# An antibody Fv against Moraxella transferrin-binding protein B

The target was the C-lobe/N-lobe beta-barrel domain-containing protein of Moraxella transferrin-binding protein B, possibly just one domain of it.

Target sequence: MPTTGTATYKGFATHVANGAISMPDANFTVDYGNKTVAGTIKAASGEVALAGTISGSQFSGSKNGVSTNGYFYGNNAAELGGTYKNTAGSVSGAYGAKK

Starting Fv, numbered sequentially along each chain: VH: QVQLQQSGAELVKPGASVKLSCKASGYDFTGQWMQWVKQRPGQGLEWIGEIFPGNGGANYNQKFKGKATLTVDTSSSTAYMQLSSLTSEDSAVYYCANIQMIPSYWGQGTTLTVSS VL: DVVMTQTPLSLPVSLGDQASISCRSSQSFPPWLLSLHLHWYLQKPGQSPKLLIYKGSDRLSGVPDRFSGSGSGTDFTLKISRVEAEDLGVYFCSQLIQLPYTFGGGTKLEIK

In silico complex, binder last:
């Protein structure tokens, strides 16, 4: 795991909202020094913002009622992946991205 | 050390309700989803649903909507599952678990027997 | 719902045999996405399930290297190169990509 600097990761999600499945773009900004992950799922029905705190090679958090759990993998955290869901059960998905 | 300690075995009559408990320790209870899983004897695992203790929000498998109700008491770090209108089909071992973290953490299971 | 189909349901072996367990998803996802959220558990008699393999192929710390996971897309395999007595029990795969989360039906590894 890198311990300093920042990176952006680009990928997509499998997104479920109100029974409809889509595959929107997903973008992430990671600050290794401050141990933060910020993500955006660019769904047509509205963007979903994700926020997480890094602990080891994992990250987790919640923002605007949407929780996410994720992992870094590959050499020097080359990729990330995870899941998200809101507490109302109306939105959920999983994502993967590469830097 | 993460520990999920579940309540003891239950023997109940059809039509009754029961409330199972799962006391958590050793991790950030309010920041992690708690899942509940059903296993009938000699059968596979069924995901019942989950609750986020930080706000009490829950997601349910459609199969268990109306059967299971998930709640938490954050002051005691305890999650609860109430099962209503019990039938023999509800006889099973029930686990609380965190299956989204690596490693996963599972309670020891609570055996529920519904008998006439 | 995503259905996870395991085969075989029962796998009788002699100690020292190789064992192979299959897990197939009913739904297609991008190949790398399902593998990130596919996990294998072992449930020994009288115990709770325990994670063995996560992300399709990564062994949890303390899991012997005779266990290996592989696969992509919808088809995943758990192999045990030389079965030992401590490996006996029921193996489950799981998908944690789409609610409701689902498990395979289980494979009972037992001595013949």
């Amino acid at each position: 795991m890198p311990t300093t600097g920042t990176a952006t990761y680009k990928g997509f999600a499998t997104h479920v909202a109100n029974g409809a499945i889509s595959m929107p773009d997903a973008n992430f900004t990671v600050d290794y020094g401050n141990k933060t992950v910020a993500g955006t799922i660019k769904a047509a029905s509205g963007e979903v913002a994700l926020a997480g705190t890094i602990s080891g090679s994992q990250f987790s958090g919640s923002k605007n009622g949407v929780s996410t759990n994720g992992y870094f993998y590959g050499n020097n955290a080359a990729e990330l992946g995870g899941t998200y869901k809101n507490t109302a059960g109306s939105v959920s998905g999983a994502y993967g991205a590469k830097k | 050390q993460v520990q999920l300690q579940q309540s003891g075995a239950e023997l109940v009559k059809p039509g009754a309700s029961v409330k199972l408990s799962c006391k958590a320790s050793g991790y950030d209870f309010t920041g992690q989803w708690m899942q509940w899983v059903k296993q009938r004897p000699g059968q596979g695992l069924e995901w019942i649903g989950e609750i986020f203790p930080g706000n009490g929000g829950a997601n349910y498998n459609q199969k268990f909507k109306g059967k299971a109700t998930l709640t938490v008491d954050t002051s005691s770090s305890t999650a609860y599952m109430q099962l209503s209108s019990l039938t023999s089909e509800d006889s099973a071992v029930y686990y609380c678990a965190n299956i989204q973290m690596i490693p996963s953490y599972w309670g020891q299971g609570t055996t529920l027997t519904v008998s006439s | 719902d995503v259905v996870m189909t395991q085969t075989p349901l029962s796998l009788p072996v002699s100690l020292g045999d190789q064992a192979s367990i299959s897990c197939r998803s009913s739904q297609s996802f991008p190949p790398w996405l399902l593998s990130l959220h596919l996990h294998w558990y072992l449930q020994k008699p009288g115990q709770s399930p325990k994670l063995l393999i996560y992300k399709g192929s990564d062994r949890l710390s303390g899991v012997p290297d005779r266990f290996s996971g592989s696969g992509s897309g919808t088809d995943f395999t758990l192999k045990i190169s030389r079965v030992e007595a401590e490996d006996l029990g029921v193996y489950f795969c799981s998908q944690l990509i789409q609610l409701p989360y689902t498990f395979g039906g289980g494979t009972k590894l037992e001595i013949k």

All structures and binding effects here were computed, and would need experiments to confirm them.

## The light-chain loops and CDR-H3

Phenylalanine in place of light-chain Trp32 had the predicted consequence of weakened binding. The tryptophan, in CDR-L1, had rested against target Phe12 and Gly96. The mutant could not be placed reliably on the target, so I could only infer that the smaller ring covered this patch less well.

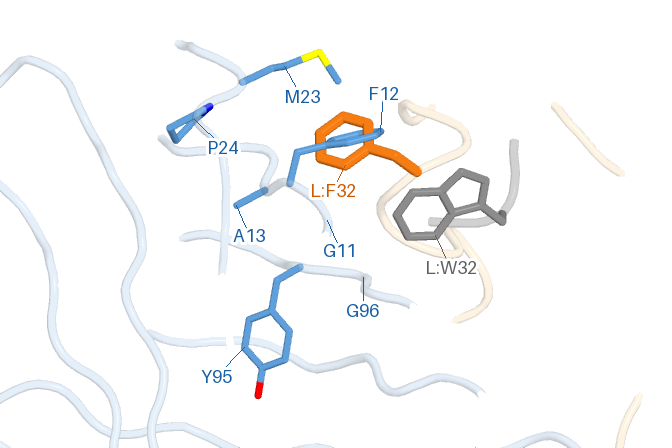
Phenylalanine in place of light-chain Trp32, overlaid on the earlier pose near target Phe12 and Gly96, with the old side chain gray, the new one orange and target residues blue. In every panel, a dashed line is a polar contact in that particular model; a bond that most other predictions lack is treated as absent in the text.

Swapping in tyrosine in place of heavy-chain Gln100 left the Fv a weaker predicted binder. This CDR-H3 glutamine had hydrogen-bonded to target Thr83 and Lys85, and through its backbone to target Tyr71. The mutant's pose was uncertain, but a rigid ring would plausibly struggle to reproduce the bonds of a flexible amide.

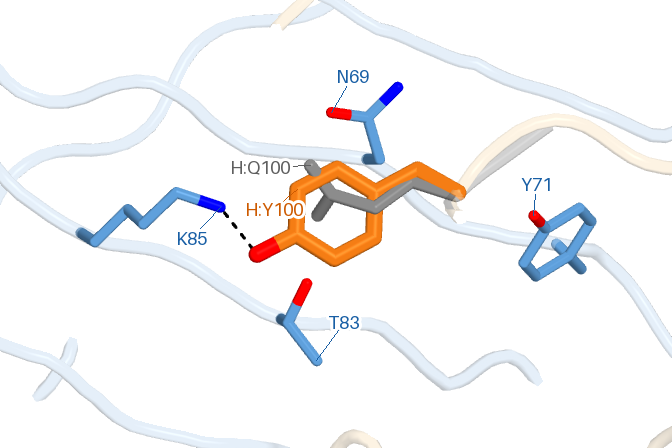
Tyrosine in place of heavy-chain Gln100, with target Tyr71, Thr83 and Lys85.

With valine in place of light-chain Tyr101, modelled binding deteriorated. The tyrosine had reached from CDR-L3 to hydrogen-bond with target Lys85. Valine has neither the length nor the hydroxyl for that, a likely explanation, although no dependable pose emerged.

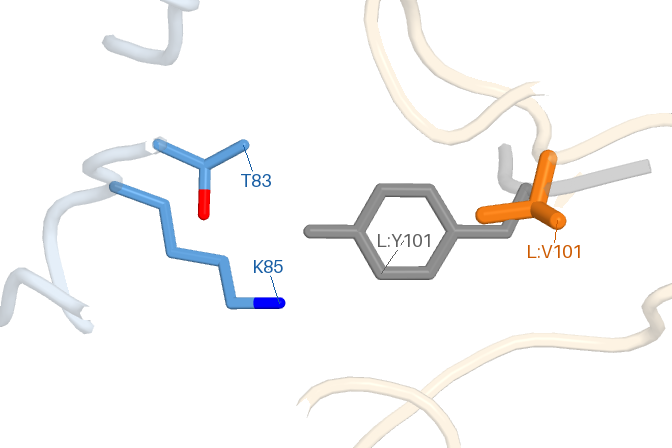
Valine in place of light-chain Tyr101, with target Thr83 and Lys85.

Aspartate in place of heavy-chain Ile102 roughly preserved predicted binding. Both residues lay against target Tyr71 and made a backbone hydrogen bond to target Gln58, which the aspartate also leaned on. A backbone bond can survive a change of side chain, which may explain the tolerance. The replacement was not kept.

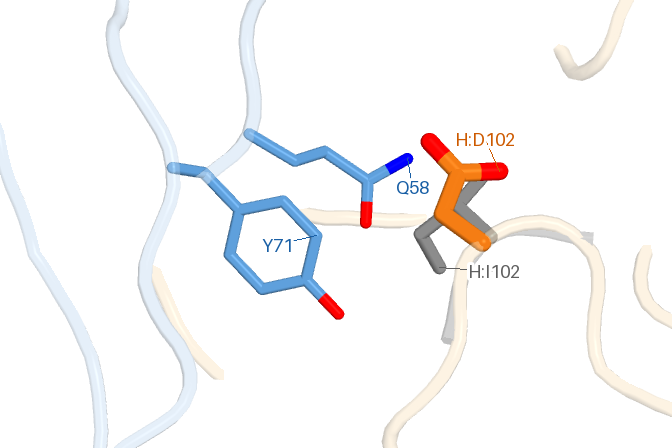
Aspartate in place of heavy-chain Ile102, with target Gln58 and Tyr71.

Serine in place of light-chain Pro30 gave about an equally good binder in the prediction. The proline had sat against target Phe12 and Met23, whereas serine only grazed Met23. That nonpolar contact apparently mattered little here, and the starting Fv remained the best design so far.

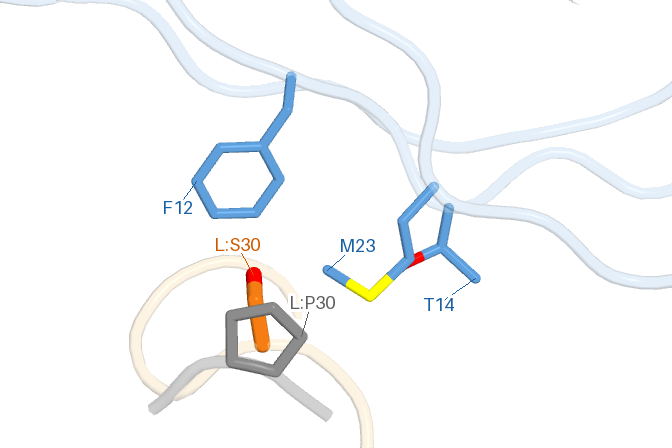
Serine in place of light-chain Pro30, with target Phe12, Thr14 and Met23.

## CDR-H1, CDR-H2 and light-chain position 32

With histidine in place of heavy-chain Gly31, predicted binding improved greatly. The glycine had made no lasting contact, while the histidine's backbone hydrogen-bonded to target Asn69. Elsewhere, heavy-chain Phe52 settled against target Ser67, and light-chain Trp32 against target Ala97 and Lys98. Hydrogen bonds disappeared from heavy-chain Trp33 to target Ser67, and from the backbones of heavy-chain Gln100 and Ile102 to target Tyr71 and Gln58, respectively.

Since the new bond used the backbone, I suspected that replacing a flexible glycine had steadied CDR-H1 and reseated the Fv. This mutant became the best design so far, and His31 was carried forward.

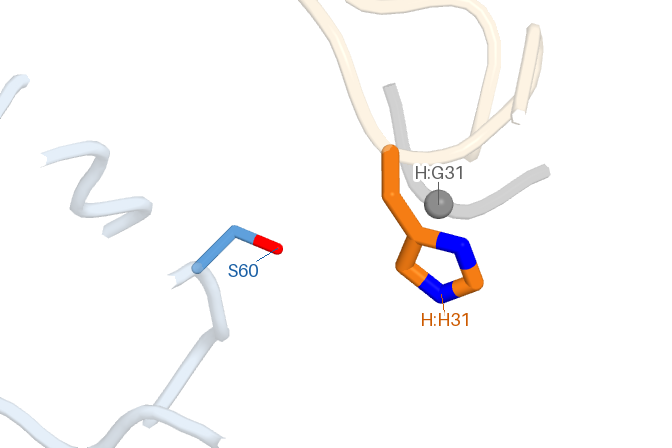
Histidine in place of heavy-chain Gly31, with target Ser60.

Phenylalanine in place of light-chain Trp32, on this new background, sharply weakened predicted binding. The tryptophan had spanned target Gly96, Ala97 and Lys98, but phenylalanine found no stable partner. The heavy-chain His31 bond was lost, as was a salt bridge from light-chain Lys55 to target Glu79. Some contacts formed elsewhere, but the broad indole seemed necessary to hold this end of the interface.

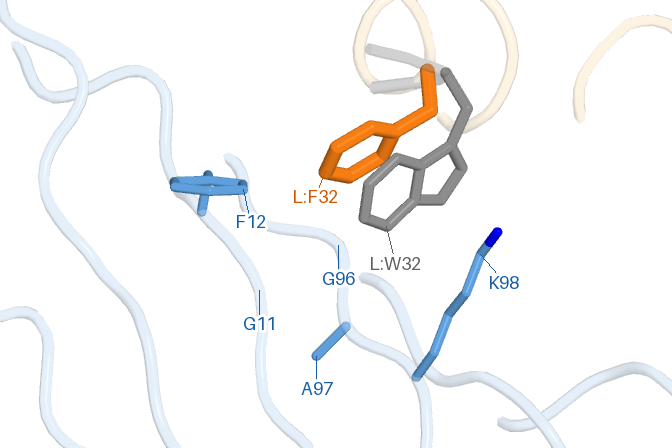
Phenylalanine in place of light-chain Trp32, with target Phe12, Gly96, Ala97 and Lys98.

Swapping in aspartate in place of heavy-chain Asn55 produced a much weaker predicted binder. The aspartate kept this CDR-H2 position's contact with target Thr87 and even added a hydrogen bond to it. However, the heavy-chain His31 bond vanished and light-chain Leu36 left target Gly96. The local contacts did not explain the result, though the charge may have been costly to shield from water.

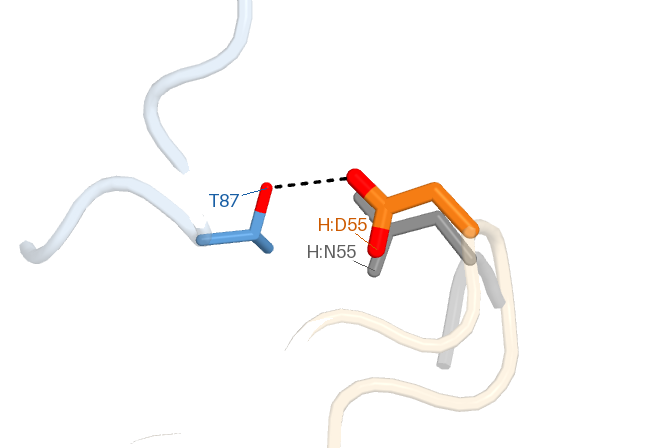
Aspartate in place of heavy-chain Asn55, with target Thr87.

With arginine in place of heavy-chain Gln35, modelled binding deteriorated badly. The glutamine, in CDR-H1, had only brushed target Lys85. The mutant had no trustworthy pose, but a longer, positive side chain beside that lysine could bring both crowding and repulsion.

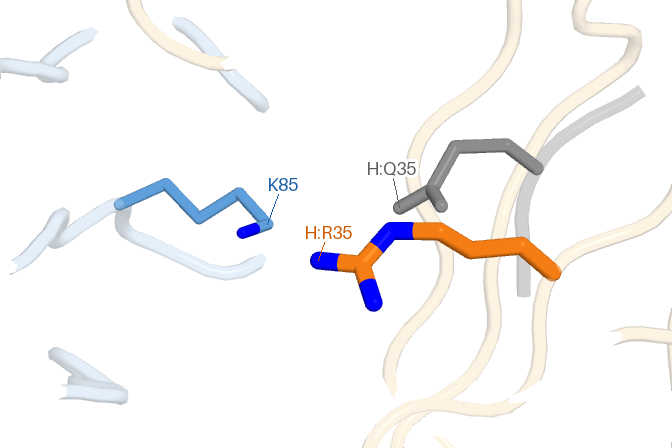
Arginine in place of heavy-chain Gln35, with target Lys85.

## The light chain near target Thr14

Leucine in place of light-chain Gln98 greatly weakened computed binding. The glutamine, in CDR-L3, had lain against target Val16, while leucine met target Thr14 instead. The heavy-chain His31 bond and the light-chain Lys55 salt bridge both went, and hydrogen bonds to target Ser67 and Gln58 returned. I read this as a partial slip toward the starting arrangement.

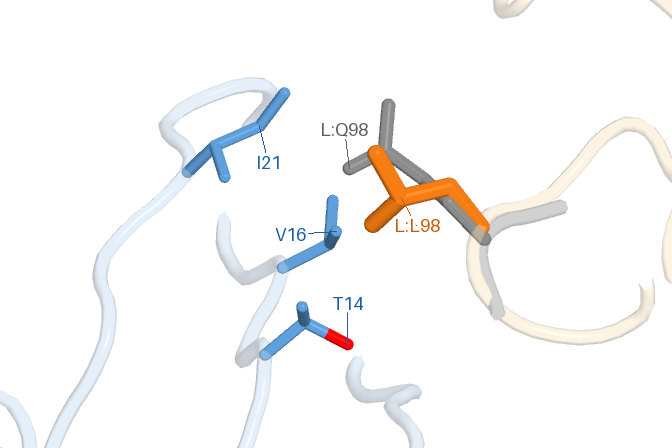
Leucine in place of light-chain Gln98, with target Thr14, Val16 and Ile21.

Isoleucine in place of light-chain Pro30 left the Fv a far weaker predicted binder. It touched target Phe12 and Met23 just as proline had, yet backbone bonds from heavy-chain His31 to target Asn69 and heavy-chain Ile102 to target Tyr71 gave way to others. Serine had been tolerated, albeit on the earlier background, so branched bulk seemed a likelier problem than the loss of proline itself.

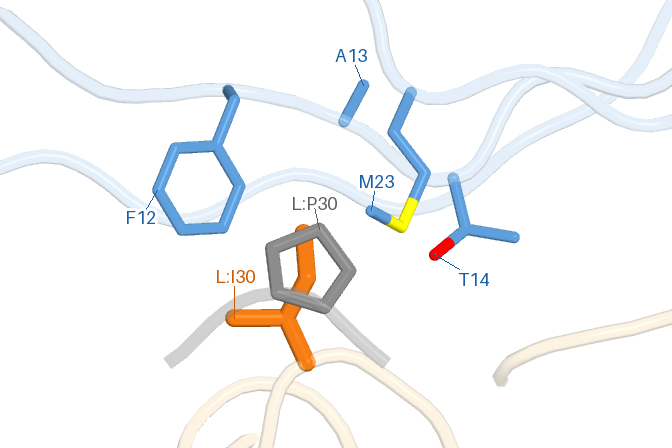
Isoleucine in place of light-chain Pro30, with target Phe12, Thr14 and Met23.

## Around target Ser67 and Lys85

With leucine in place of heavy-chain Phe52, predicted binding improved. The CDR-H2 phenylalanine had pressed on target Ser67, which leucine merely skimmed. Heavy-chain Trp33 also eased off that serine, and light-chain Leu36 left target Tyr73. No new contact accounted for the gain; perhaps a smaller nonpolar group simply fitted with less strain. This became the best design so far, carrying both His31 and Leu52 forward.

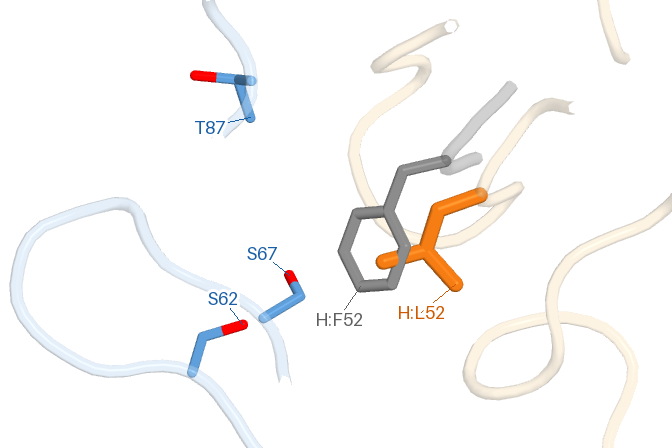
Leucine in place of heavy-chain Phe52, with target Ser62, Ser67 and Thr87.

Aspartate in place of heavy-chain Glu50 severely weakened modelled binding. The salt bridge to target Lys85 survived, but the glutamate's close fit against the lysine did not. Heavy-chain His31 and Ile102 also lost their backbone bonds to target Asn69 and Tyr71. Charge alone appeared insufficient, and the shorter side chain may have reached the lysine only by shifting the Fv.

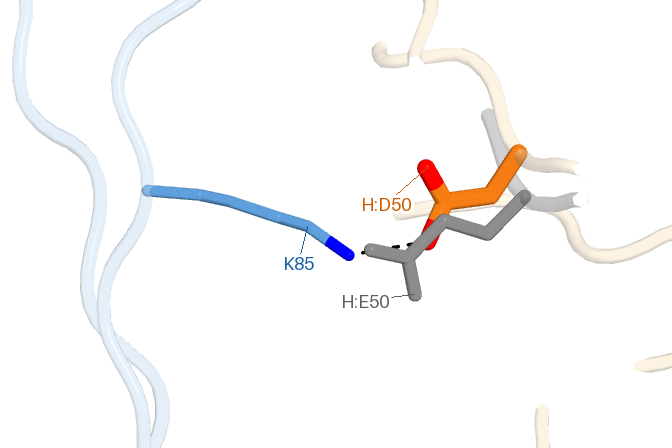
Aspartate in place of heavy-chain Glu50, with target Lys85.

Swapping in phenylalanine in place of light-chain Leu99 gave a much poorer predicted binder. The leucine, in CDR-L3, had been in only light contact with target Lys85 and Ser92. The mutant's placement was unreliable, so crowding by the ring remained a guess.

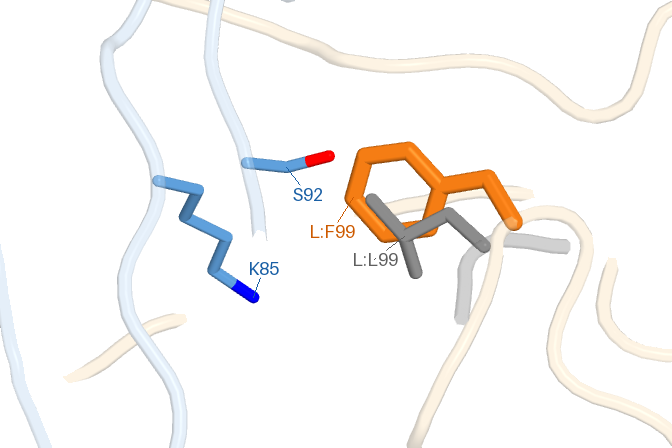
Phenylalanine in place of light-chain Leu99, with target Lys85 and Ser92.

With aspartate in place of heavy-chain Leu52, computed binding fell steeply. Both side chains just reached target Ser67, but the mutant lost the heavy-chain His31 bond. Taken with the phenylalanine result, this suggested a site suited to a modest nonpolar group, where a carboxylate had no compensating partner.

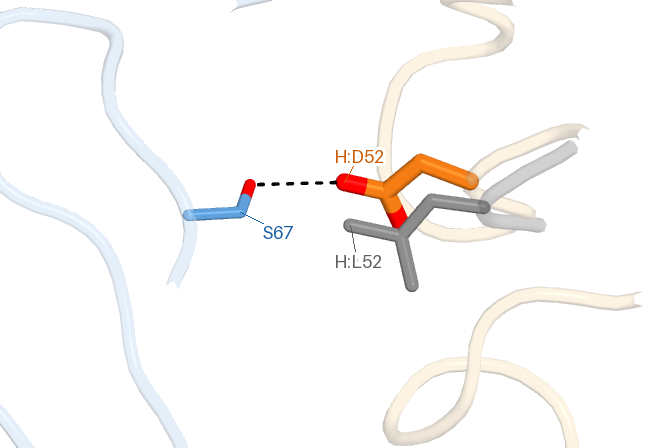
Aspartate in place of heavy-chain Leu52, with target Ser67.

## Along CDR-L1

Leucine in place of light-chain Phe29 greatly weakened predicted binding. The ring had lain against target Thr14, which leucine scarcely reached, and no other contact changed. That small loss hardly explained the size of the effect, so the ring may also have supported the loop's shape.

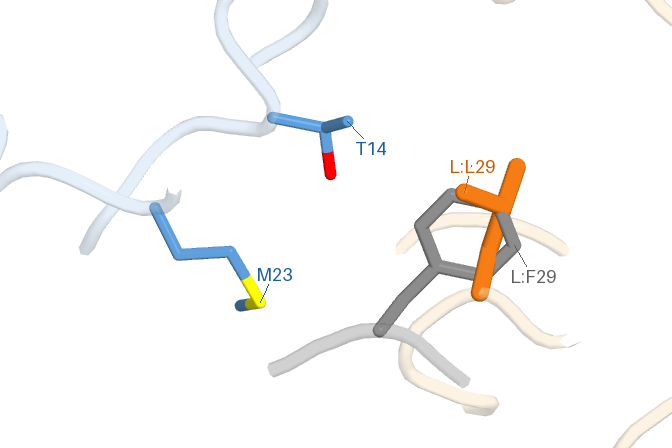
Leucine in place of light-chain Phe29, with target Thr14 and Met23.

Tryptophan in place of light-chain Ser28 made the Fv a far weaker binder in the model. Serine had grazed target Met23, whereas tryptophan made no persistent contact. Light-chain Gln98 lost target Val16, while light-chain Leu36 regained target Tyr73. The bulky ring seemed to disturb the nearby loops without burying itself against the target.

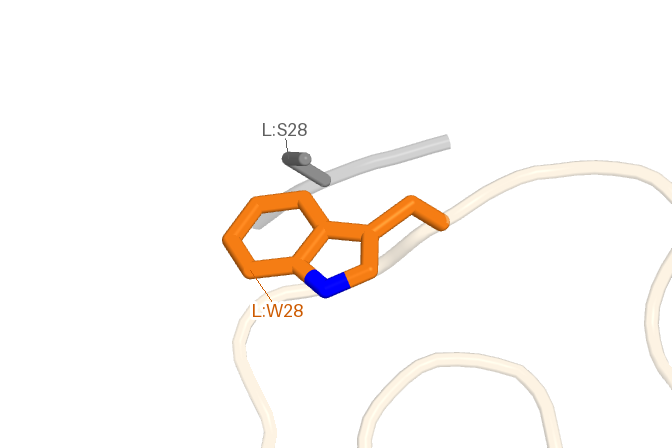
Tryptophan in place of light-chain Ser28, with no target residue near enough to be drawn.

With phenylalanine in place of light-chain Leu33, predicted binding deteriorated sharply. Leucine had nestled against target Ala13 and Tyr95, and the ring spread over target Thr14, Ala94, Tyr95 and Gly96. The heavy chain gained contact with target Thr87 but lost its backbone bonds to target Asn69 and Tyr71. The larger side chain probably pushed the Fv out of its preferred seating.

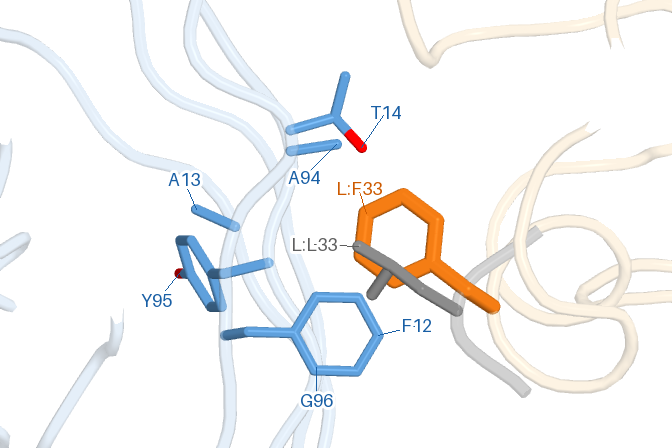
Phenylalanine in place of light-chain Leu33, with target Thr14, Ala94, Tyr95 and Gly96.

## What the target wanted

The best design overall had histidine in place of heavy-chain Gly31 and leucine in place of heavy-chain Phe52. Its predicted binding was far better than that of the start, and its interface was modelled with confidence.

Final Fv: VH: QVQLQQSGAELVKPGASVKLSCKASGYDFTHQWMQWVKQRPGQGLEWIGEILPGNGGANYNQKFKGKATLTVDTSSSTAYMQLSSLTSEDSAVYYCANIQMIPSYWGQGTTLTVSS VL: DVVMTQTPLSLPVSLGDQASISCRSSQSFPPWLLSLHLHWYLQKPGQSPKLLIYKGSDRLSGVPDRFSGSGSGTDFTLKISRVEAEDLGVYFCSQLIQLPYTFGGGTKLEIK

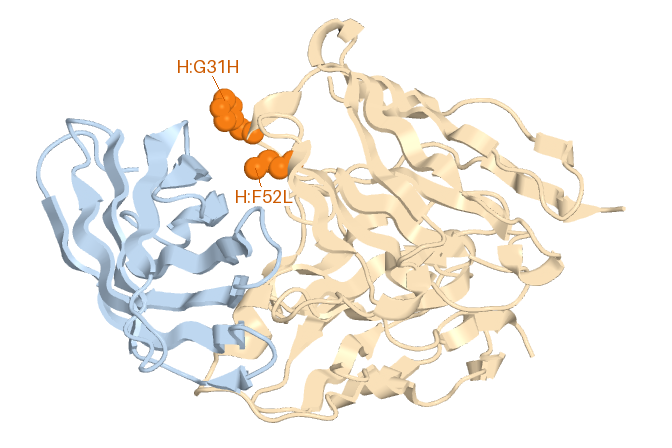
The whole final complex, with the target pale blue, the binder pale orange and the side chains that differ from the start as orange spheres.

The predictions favored a polar cluster around target Lys85: heavy-chain Glu50 for a salt bridge at full reach, with heavy-chain Gln100 and light-chain Tyr101 for hydrogen bonds. Heavy-chain Trp33 also flanked that lysine. They favored histidine at heavy-chain 31, whose backbone bond to target Asn69 vanished in many of the weaker mutants, and a medium-sized nonpolar residue at heavy-chain 52. Heavy-chain 102, beside target Tyr71, tolerated aspartate on the starting background.

On the light chain, they favored closely matched shapes: Trp32 across target residues 96 to 98, aromatic Phe29 against target Thr14, Leu33 beside target Ala13 and Tyr95, and Gln98 against target Val16.

They disfavored added bulk at light-chain 28, 30, 33 and 99, negative charge at heavy-chain 52 and 55, and arginine at heavy-chain 35, near target Lys85. An extra local contact was no guarantee of better predicted binding, particularly when it came at the cost of the heavy chain's hold on target Asn69.